Designing an antibody Fv against a gammaproteobacterial toxin

Our target is a toxin from Gammaproteobacteria, with this sequence: MRFNVSREALEDLRAIGRYTQKIWGAAQRRKYLNGLDERFRFLATNPLISPLRAEFSPPVRIHHHDSHLIVYLVEDTHITIIRVLHGSMDIEAHLDN

Our starting antibody Fv, numbered sequentially along each chain, is: VH: EVQLVESGGGLVQPGGSLRLSCAASGFTLKKYKMSWVRQAPGKGLEWVSVIESKSNTYYADSVKGRFTISRHNSKNTLYLQMNSLRAEDTAVYYCARDRGEPDVWGQGTTVTVSS VL: DIVMTQSPSFLSASVGDRVTITCRASQGIIFLLAWYQQKPGKAPKLLIYAASYLESGVPSRFSGSGSGTEFTLTISSLQPEDFATYYCQQYFDFSPLTFGQGTKLEIK

Predicted starting complex, target first:
Amino acid sequence: MRFNVSREALEDLRAIGRYTQKIWGAAQRRKYLNGLDERFRFLATNPLISPLRAEFSPPVRIHHHDSHLIVYLVEDTHITIIRVLHGSMDIEAHLDN
Amino acid sequence: EVQLVESGGGLVQPGGSLRLSCAASGFTLKKYKMSWVRQAPGKGLEWVSVIESKSNTYYADSVKGRFTISRHNSKNTLYLQMNSLRAEDTAVYYCARDRGEPDVWGQGTTVTVSS
Amino acid sequence: DIVMTQSPSFLSASVGDRVTITCRASQGIIFLLAWYQQKPGKAPKLLIYAASYLESGVPSRFSGSGSGTEFTLTISSLQPEDFATYYCQQYFDFSPLTFGQGTKLEIK
Repeated sequence: MRFNVSREALEDLRAIGRYTQKIWGAAQRRKYLNGLDERFRFLATNPLISPLRAEFSPPVRIHHHDSHLIVYLVEDTHITIIRVLHGSMDIEAHLDN
Repeated sequence: EVQLVESGGGLVQPGGSLRLSCAASGFTLKKYKMSWVRQAPGKGLEWVSVIESKSNTYYADSVKGRFTISRHNSKNTLYLQMNSLRAEDTAVYYCARDRGEPDVWGQGTTVTVSS
Repeated sequence: DIVMTQSPSFLSASVGDRVTITCRASQGIIFLLAWYQQKPGKAPKLLIYAASYLESGVPSRFSGSGSGTEFTLTISSLQPEDFATYYCQQYFDFSPLTFGQGTKLEIK
């Protein structure tokens, strides 16, 4: 199964990359973004590893990766990465963006 | 109906200054990241600068220290202050709304740096 | 700097042809690549984002593929309005963000 990335998740990745580079430098940014890409591929091959969170509309799956939460949907032929949020964020507030 | 309109381009001598403006309509500029991209005559596209917030600005190395990106939220206008201009800064300058990559572009304004 | 190299630099094709343009990154950029179309005298227009996502309003004959260092833009059946210059852009590294040198597509 493959993964797709929403516009909002793409914006999240860009913000993560800029912040990481500013604070910890380009090498850490590359490492972290590559780590997220590897995790997205892992979720695409193991889409049901995180439980479905029915309290959201639409229901989503949430996977922890380091200091971030990967919010995704499982669709027929792929998963969709909806958001990549910092672990301290209010998930519901950010999914309504 | 989402539009970006650049202005302020013109002919200037090396070492001179210009201030480019980009008026936004159909959306609230402060809600988005905004970019400047330039294109030298007969050449490809070159990223110049992006503003994410009042305190988060980024520049290409070729313009860092000489150019300043800013915006005026109540005027819904983006600016590029260009100082110490050089011949290689000659280009059409586009402003763009950045939603992960530039998605809405203005028509461009031409800057010519020549003796 | 991440250098983006497009091939070919010029391409001549007929209406109805399948056209393929490639973009190579000098280092891995995962999927953080966009494709733009620019017609003479006009601003660039976003076609593809995140390597393979079609921007809203872009005809379905356009498609993108690739990851890592090799990326492809395909036009499945060339139309007269597709005469333009096409650019790839990486946004994996923003110091600086870089574009490919462009591919000029001419219609016979």

Every structure and every effect on binding here is computed, and none is measured.

We begin with the starting design as our template. Following heavy Val50Ile, the complex with the target is predicted to be about equally stable. This valine, in CDR-H2, makes no lasting contact with the toxin, and the slightly longer isoleucine only grazes the target's Arg14 and Arg18. A little more hydrocarbon seems to offer these charged side chains very little, and the template stays as it is.

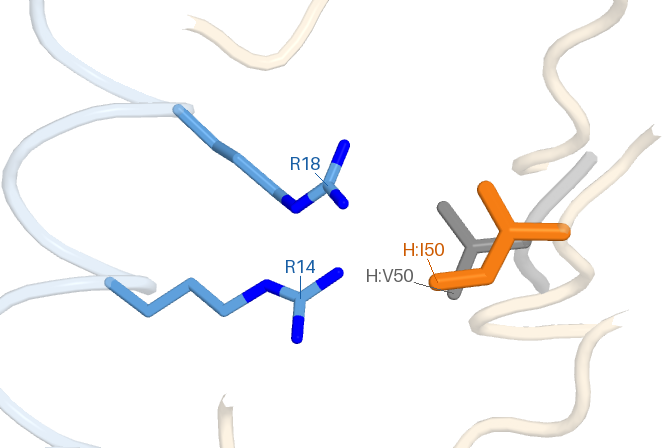
Heavy Val50Ile near target Arg14 and Arg18, with the old side chain in gray, the new one in orange and the target's residues in blue. Dashes in these pictures mark polar contacts in a single prediction; the text goes by what most predictions agree on, which may be fewer bonds.

The heavy Arg99Gln candidate is predicted to bind more weakly than the template. In CDR-H3, the arginine lies against target Arg7 and forms a salt bridge with target Glu11. Glutamine gives up both, making a backbone hydrogen bond to target Arg14 instead. Heavy Lys33 picks up a salt bridge with Glu11, but that apparently falls short of replacing the arginine.

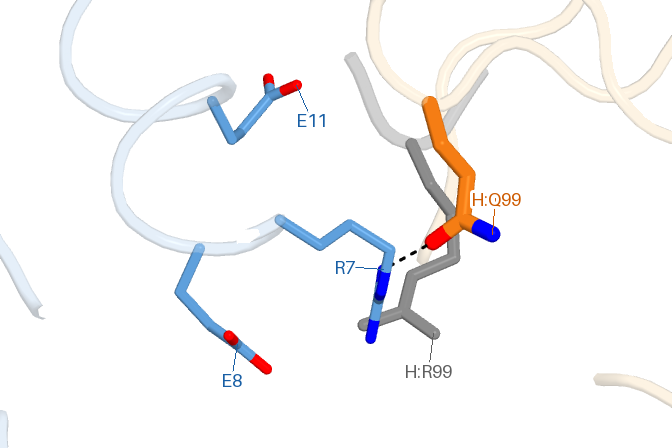
Heavy Arg99Gln with target Arg7, Glu8 and Glu11.

At the same position, the model suggests that heavy Arg99Asp leaves affinity lower than the template's. The short aspartate loses the arginine's contacts and only brushes target Arg14. Other contacts shift: heavy Glu101 pairs with Arg14, light Asp93 pairs with target Arg30, and light Phe31 trades target Asp37 for Leu10. Both swaps suggest that this spot suits a long, positive side chain able to reach the toxin's Glu11, so we keep the arginine.

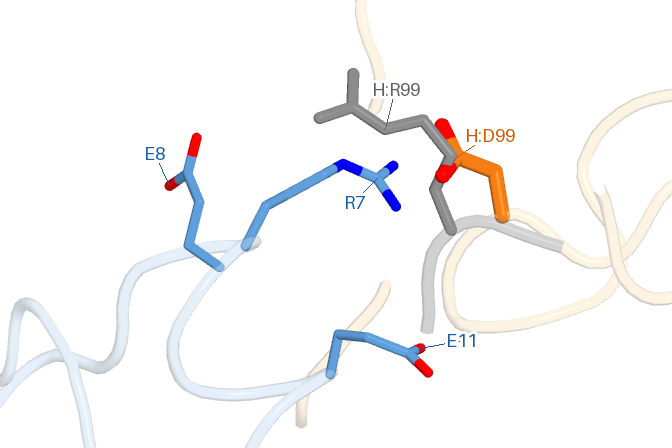
Heavy Arg99Asp with target Arg7, Glu8 and Glu11.

For heavy Glu52Phe, the prediction is a loss in affinity. This CDR-H2 glutamate both rests against target Arg18 and forms a salt bridge with it. Phenylalanine keeps the packing, but it cannot pair charges and finds no additional partner. In this template, the ring seems to give too little in return for the salt bridge, and we leave it behind.

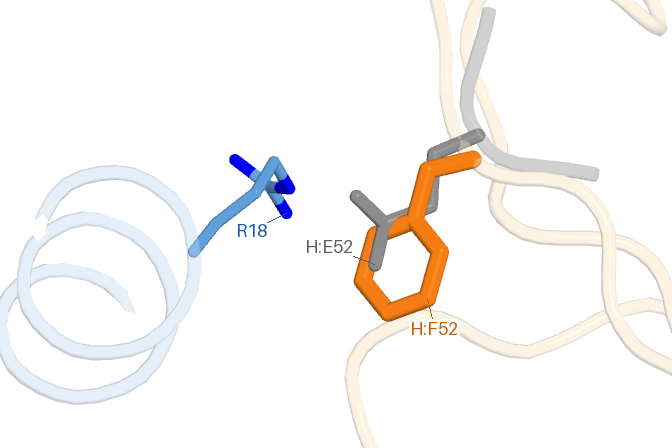
Heavy Glu52Phe beside target Arg18, with the old binder laid onto the new pose.

The heavy Asp103His candidate is expected to bind less tightly than the template. The aspartate in CDR-H3 forms a salt bridge with target Arg7, whereas histidine, which is mostly uncharged at neutral pH, has no consistent contact with the toxin. Losing that charge pair is the likely cost, even though heavy Glu101 and light Glu55 also serve Arg7. The aspartate stays.

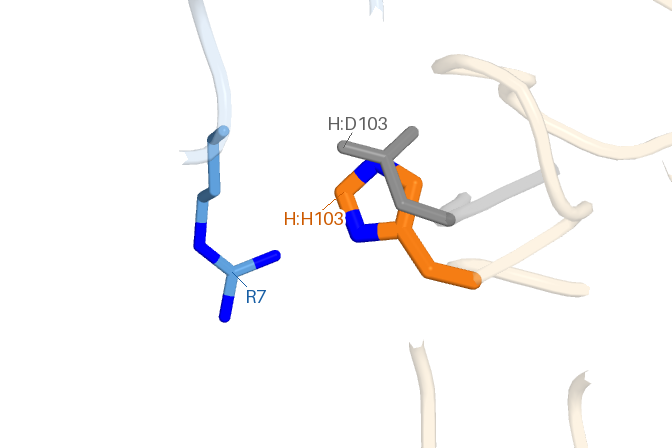
Heavy Asp103His beside target Arg7.

Following heavy Val50Glu, the modelled complex is more stable. Where valine has no lasting partner, glutamate forms salt bridges with target Arg14 and Arg18, which sit a turn apart on the same face of a helix. Isoleucine only grazed this pair, so the benefit probably comes from placing a negative charge within their reach. This candidate becomes our template.

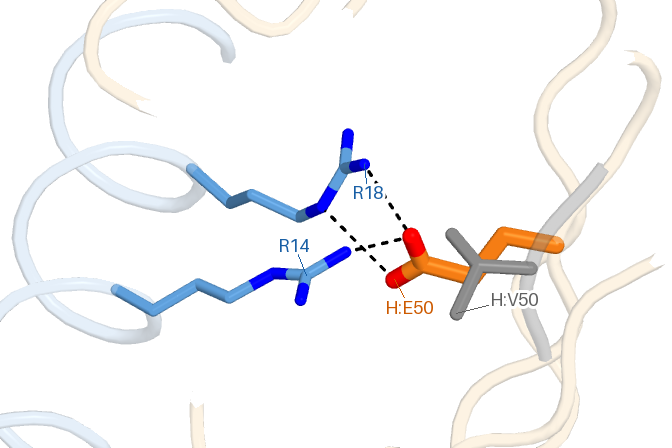
Heavy Val50Glu with target Arg14 and Arg18.

Turning to the light chain, the Phe31Arg candidate is predicted to bind far more weakly than this template. The phenylalanine in CDR-L1 nestles among the target's Phe3, Val5, Leu13, Asp37 and Phe40, a largely hydrophobic patch where a strand meets helices. With arginine, the model cannot place the antibody reliably, so we have no new contacts to read. A charged side chain is plausibly a poor substitute for a ring in these greasy surroundings, and we keep the phenylalanine.

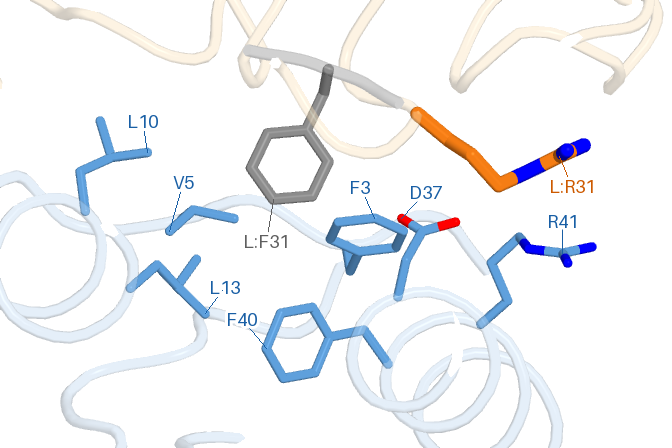
Light Phe31Arg with the target patch around Phe3, Val5, Leu13, Asp37 and Phe40.

Next door, the model suggests that light Ile30Asn leaves affinity far lower than before. Isoleucine lies against target Asn34 and Asp37. Asparagine still touches Asp37 and makes a hydrogen bond to Asn34. Elsewhere, light Ser67 loses its hydrogen bond to target Arg41, while light Tyr91 gains contact with target Leu10. These changes do not fully explain so large a drop, though hydrophobic bulk beside light Phe31 may be worth more than an added polar bond. We retain the isoleucine.

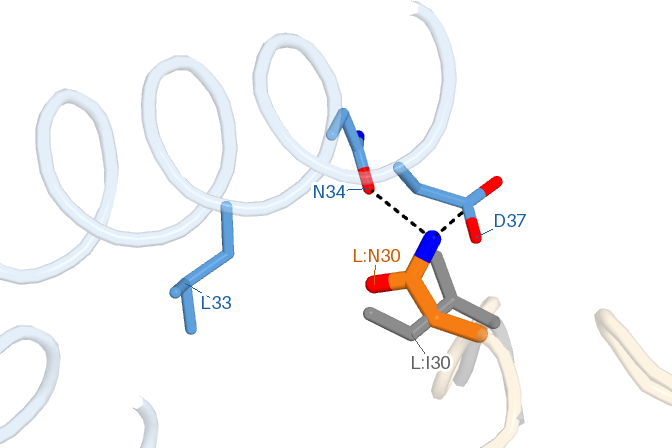
Light Ile30Asn with target Leu33, Asn34 and Asp37.

For light Phe94Trp, the computed result is essentially no change in affinity. This CDR-L3 phenylalanine lies across target Gly17, Arg18 and Arg29. Tryptophan covers the same residues and extends to target Gln21. The larger ring evidently fits, but its extra reach brings no clear benefit, so the template is unchanged.

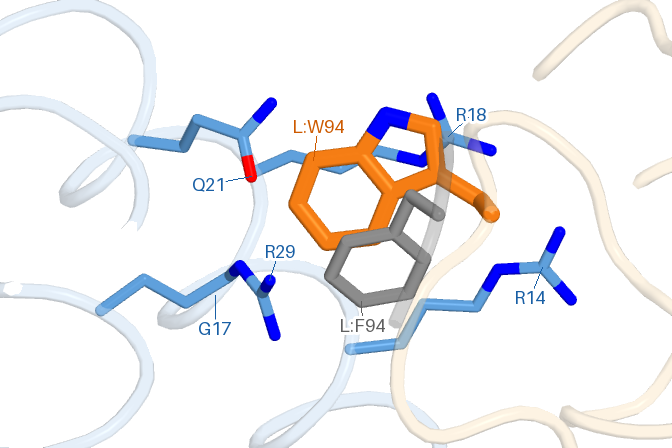
Light Phe94Trp with target Gly17, Arg18, Gln21 and Arg29.

Back in CDR-H3, the heavy Asp103Arg candidate is predicted to bind less tightly than the template. The new arginine does lie against target Arg7, but it replaces a salt bridge with two positive charges side by side. Histidine and arginine both remove the acid and both fare worse, which points to negative charge as the useful feature here. Again the aspartate stays.

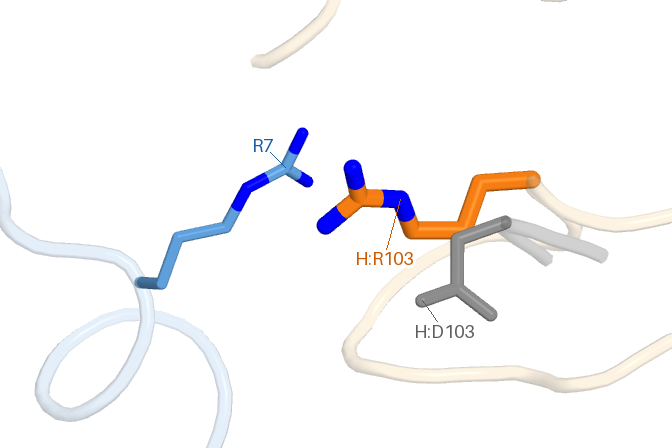
Heavy Asp103Arg beside target Arg7.

Following heavy Asp98Glu, the complex is expected to be about as stable as before. The CDR-H3 aspartate forms a salt bridge with target Arg14, and glutamate makes the same pairing. Both side chains in such a pair can flex, which probably lets it absorb an extra methylene group. With nothing clearly gained, we keep the aspartate.

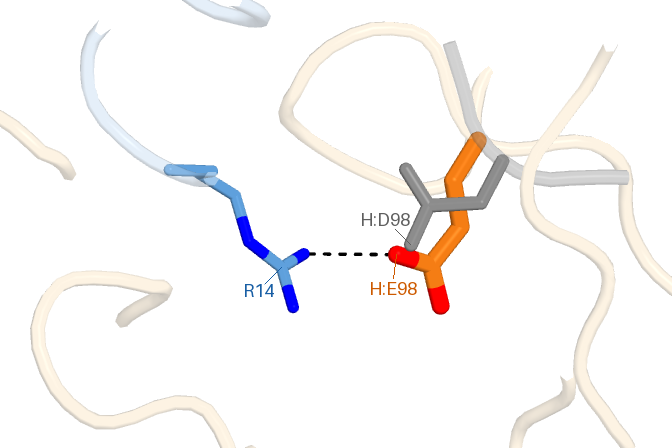
Heavy Asp98Glu beside target Arg14.

The light Phe31Leu candidate is expected to show far weaker binding than the template. As with arginine, no trustworthy arrangement of the complex emerges, so we cannot say what becomes of the contacts with target Phe3, Val5, Leu13, Asp37 and Phe40. Yet leucine is hydrophobic, so unwanted charge cannot be the whole story at this position. The patch appears to need the size and flat shape of the aromatic ring, which remains in the template.

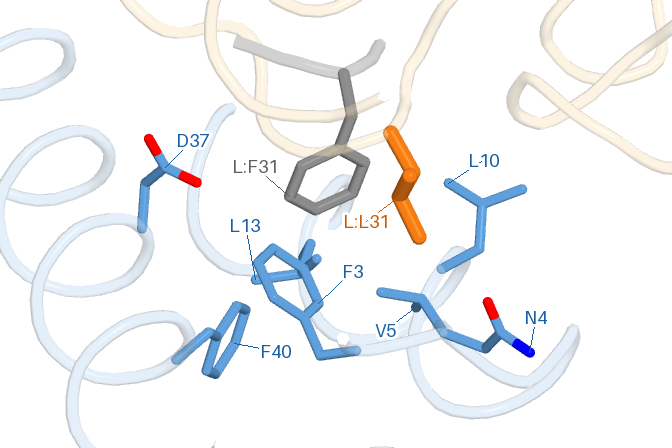
Light Phe31Leu with the target patch around Phe3, Val5, Leu13, Asp37 and Phe40.

The model suggests that heavy Glu52Trp leaves affinity higher than before. Glutamate's salt bridge with target Arg18 gives way to a broad ring lying along target Arg14, Ala15 and Arg18. Heavy Lys33 also no longer sits close to the like charge of Arg14.

Why does this differ from phenylalanine, which touched only Arg18? Tryptophan covers more of the helix, and heavy Glu50 now supplies an acid for both arginines, perhaps making the one at position 52 dispensable. The two rings are tested in different templates, so we cannot separate these explanations. We carry the tryptophan forward, together with heavy Glu50.

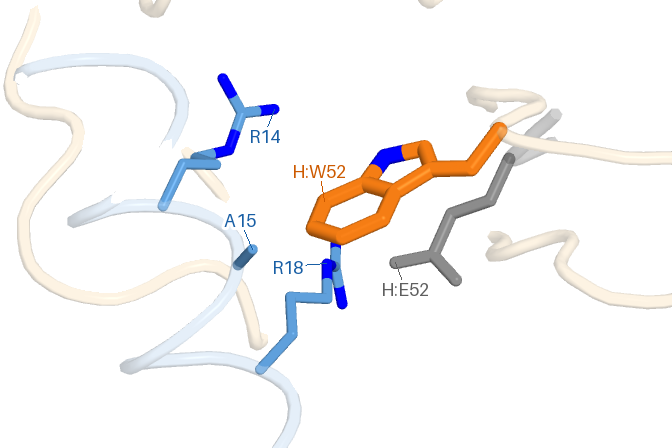
Heavy Glu52Trp with target Arg14, Ala15 and Arg18.

For light Glu55Gln, the prediction is no real change in affinity. In CDR-L2, the salt bridge to target Arg7 becomes a hydrogen bond to the same residue, and farther away light Phe94 loses contact with target Gln21. A neutral partner seems adequate here, perhaps because it still engages Arg7 while heavy Glu101 and Asp103 provide negative charge. The template keeps its glutamate.

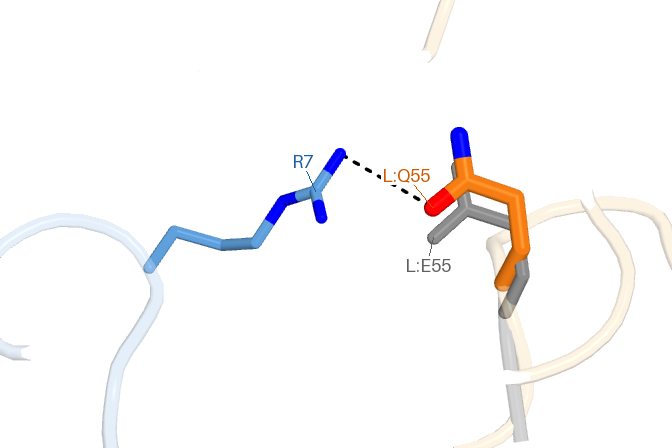
Light Glu55Gln beside target Arg7.

The heavy Gly100Arg candidate is expected to bind far less tightly than the template. This CDR-H3 glycine makes a backbone hydrogen bond to target Arg14. Arginine preserves that bond and presses against target Arg7 and Leu10, but it brings positive charge close to Arg7. Heavy Arg99 loses its salt bridge with target Glu11, heavy Glu101 loses its own with Arg7, and light Ser95 loses a hydrogen bond to target Gln21. Light Tyr53 gains one to the backbone of target Val5. Bulk and repulsion probably disturb the loop's charge pairs, and we keep the glycine.

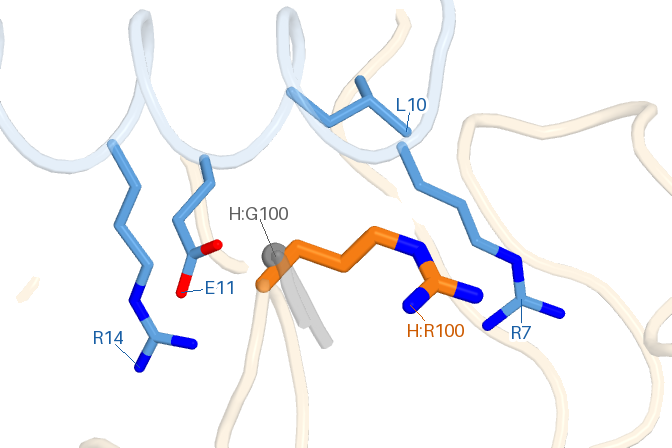
Heavy Gly100Arg with target Arg7, Leu10, Glu11 and Arg14.

Following light Tyr53Gln, the modelled complex is far more stable. In the current template, this CDR-L2 tyrosine only rests against target Asn4. Glutamine packs against both Asn4 and Val5 and makes a hydrogen bond to the Val5 backbone. A slim, flexible amide is a natural partner for the exposed edge of a strand. Tyrosine makes that bond too in some models, including the starting one, so glutamine may simply hold it more comfortably, and the contacts only partly explain the size of the gain. This candidate becomes the template.

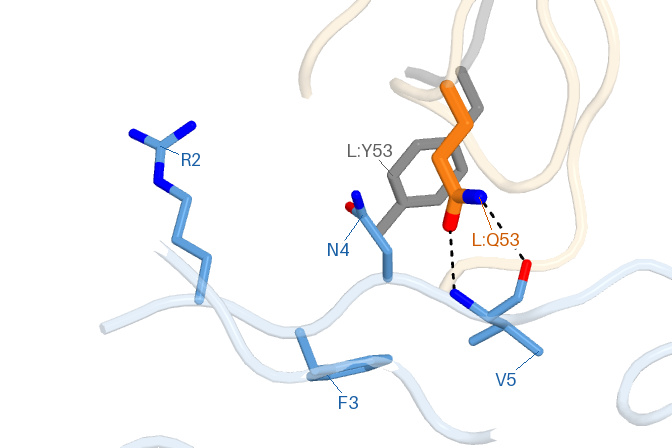
Light Tyr53Gln with target Arg2, Phe3, Asn4 and Val5.

The light Phe94Pro candidate is predicted to bind on par with this template. Proline gives up the phenylalanine's contacts with target Gly17 and Gln21, but still touches Arg18 and Arg29 and adds a backbone hydrogen bond to Arg18. Light Tyr91 also comes to rest against target Arg14. These gains and losses seem to balance, and with tryptophan equally acceptable, the position looks tolerant of quite different shapes. We keep the phenylalanine.

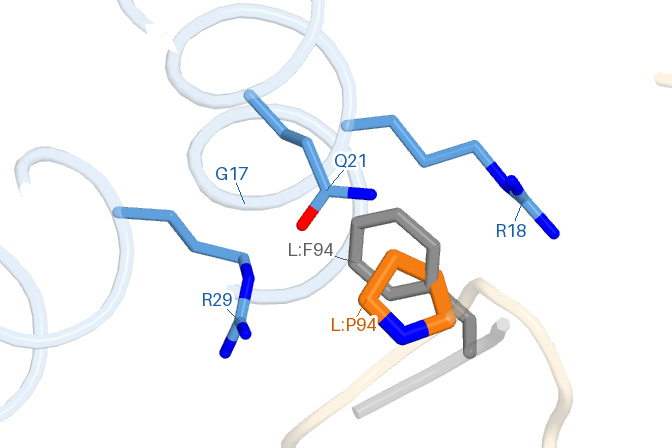
Light Phe94Pro with target Gly17, Arg18, Gln21 and Arg29.

Our best design overall therefore carries heavy Val50Glu, heavy Glu52Trp and light Tyr53Gln. It is predicted to bind far better than the starting design, with a confidently modelled interface.

Its sequence is: VH: EVQLVESGGGLVQPGGSLRLSCAASGFTLKKYKMSWVRQAPGKGLEWVSEIWSKSNTYYADSVKGRFTISRHNSKNTLYLQMNSLRAEDTAVYYCARDRGEPDVWGQGTTVTVSS VL: DIVMTQSPSFLSASVGDRVTITCRASQGIIFLLAWYQQKPGKAPKLLIYAASQLESGVPSRFSGSGSGTEFTLTISSLQPEDFATYYCQQYFDFSPLTFGQGTKLEIK

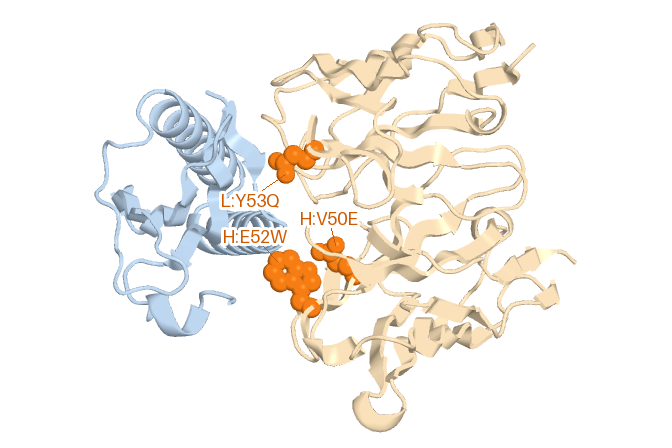
The whole final complex, with the target in pale blue, the binder in pale orange and the side chains that differ from the start as orange spheres.

So what does this toxin want from a binder? Along its arginine-rich helix, the predictions favor well-placed acids: glutamate at heavy 50 for target Arg14 and Arg18, either acid at heavy 98 for Arg14, and aspartate at heavy 103 for Arg7, which heavy Glu101 also engages. With heavy Glu50 in place, they favor tryptophan at heavy 52 to cover the helix. Heavy 99 calls for the opposite charge, an arginine that reaches target Glu8 and Glu11 in the final model.

On the light chain, the predictions favor phenylalanine at 31 in the hydrophobic patch, isoleucine beside it at 30, and glutamine at 53 against the target's strand. There is more freedom at light 55, which accepts an acid or an amide, and at light 94, which accepts phenylalanine, tryptophan or proline.

They argue against removing the ring at light 31, making light 30 polar, giving up the charges at heavy 99 or 103, or crowding target Arg7 with arginine, above all in place of heavy Gly100.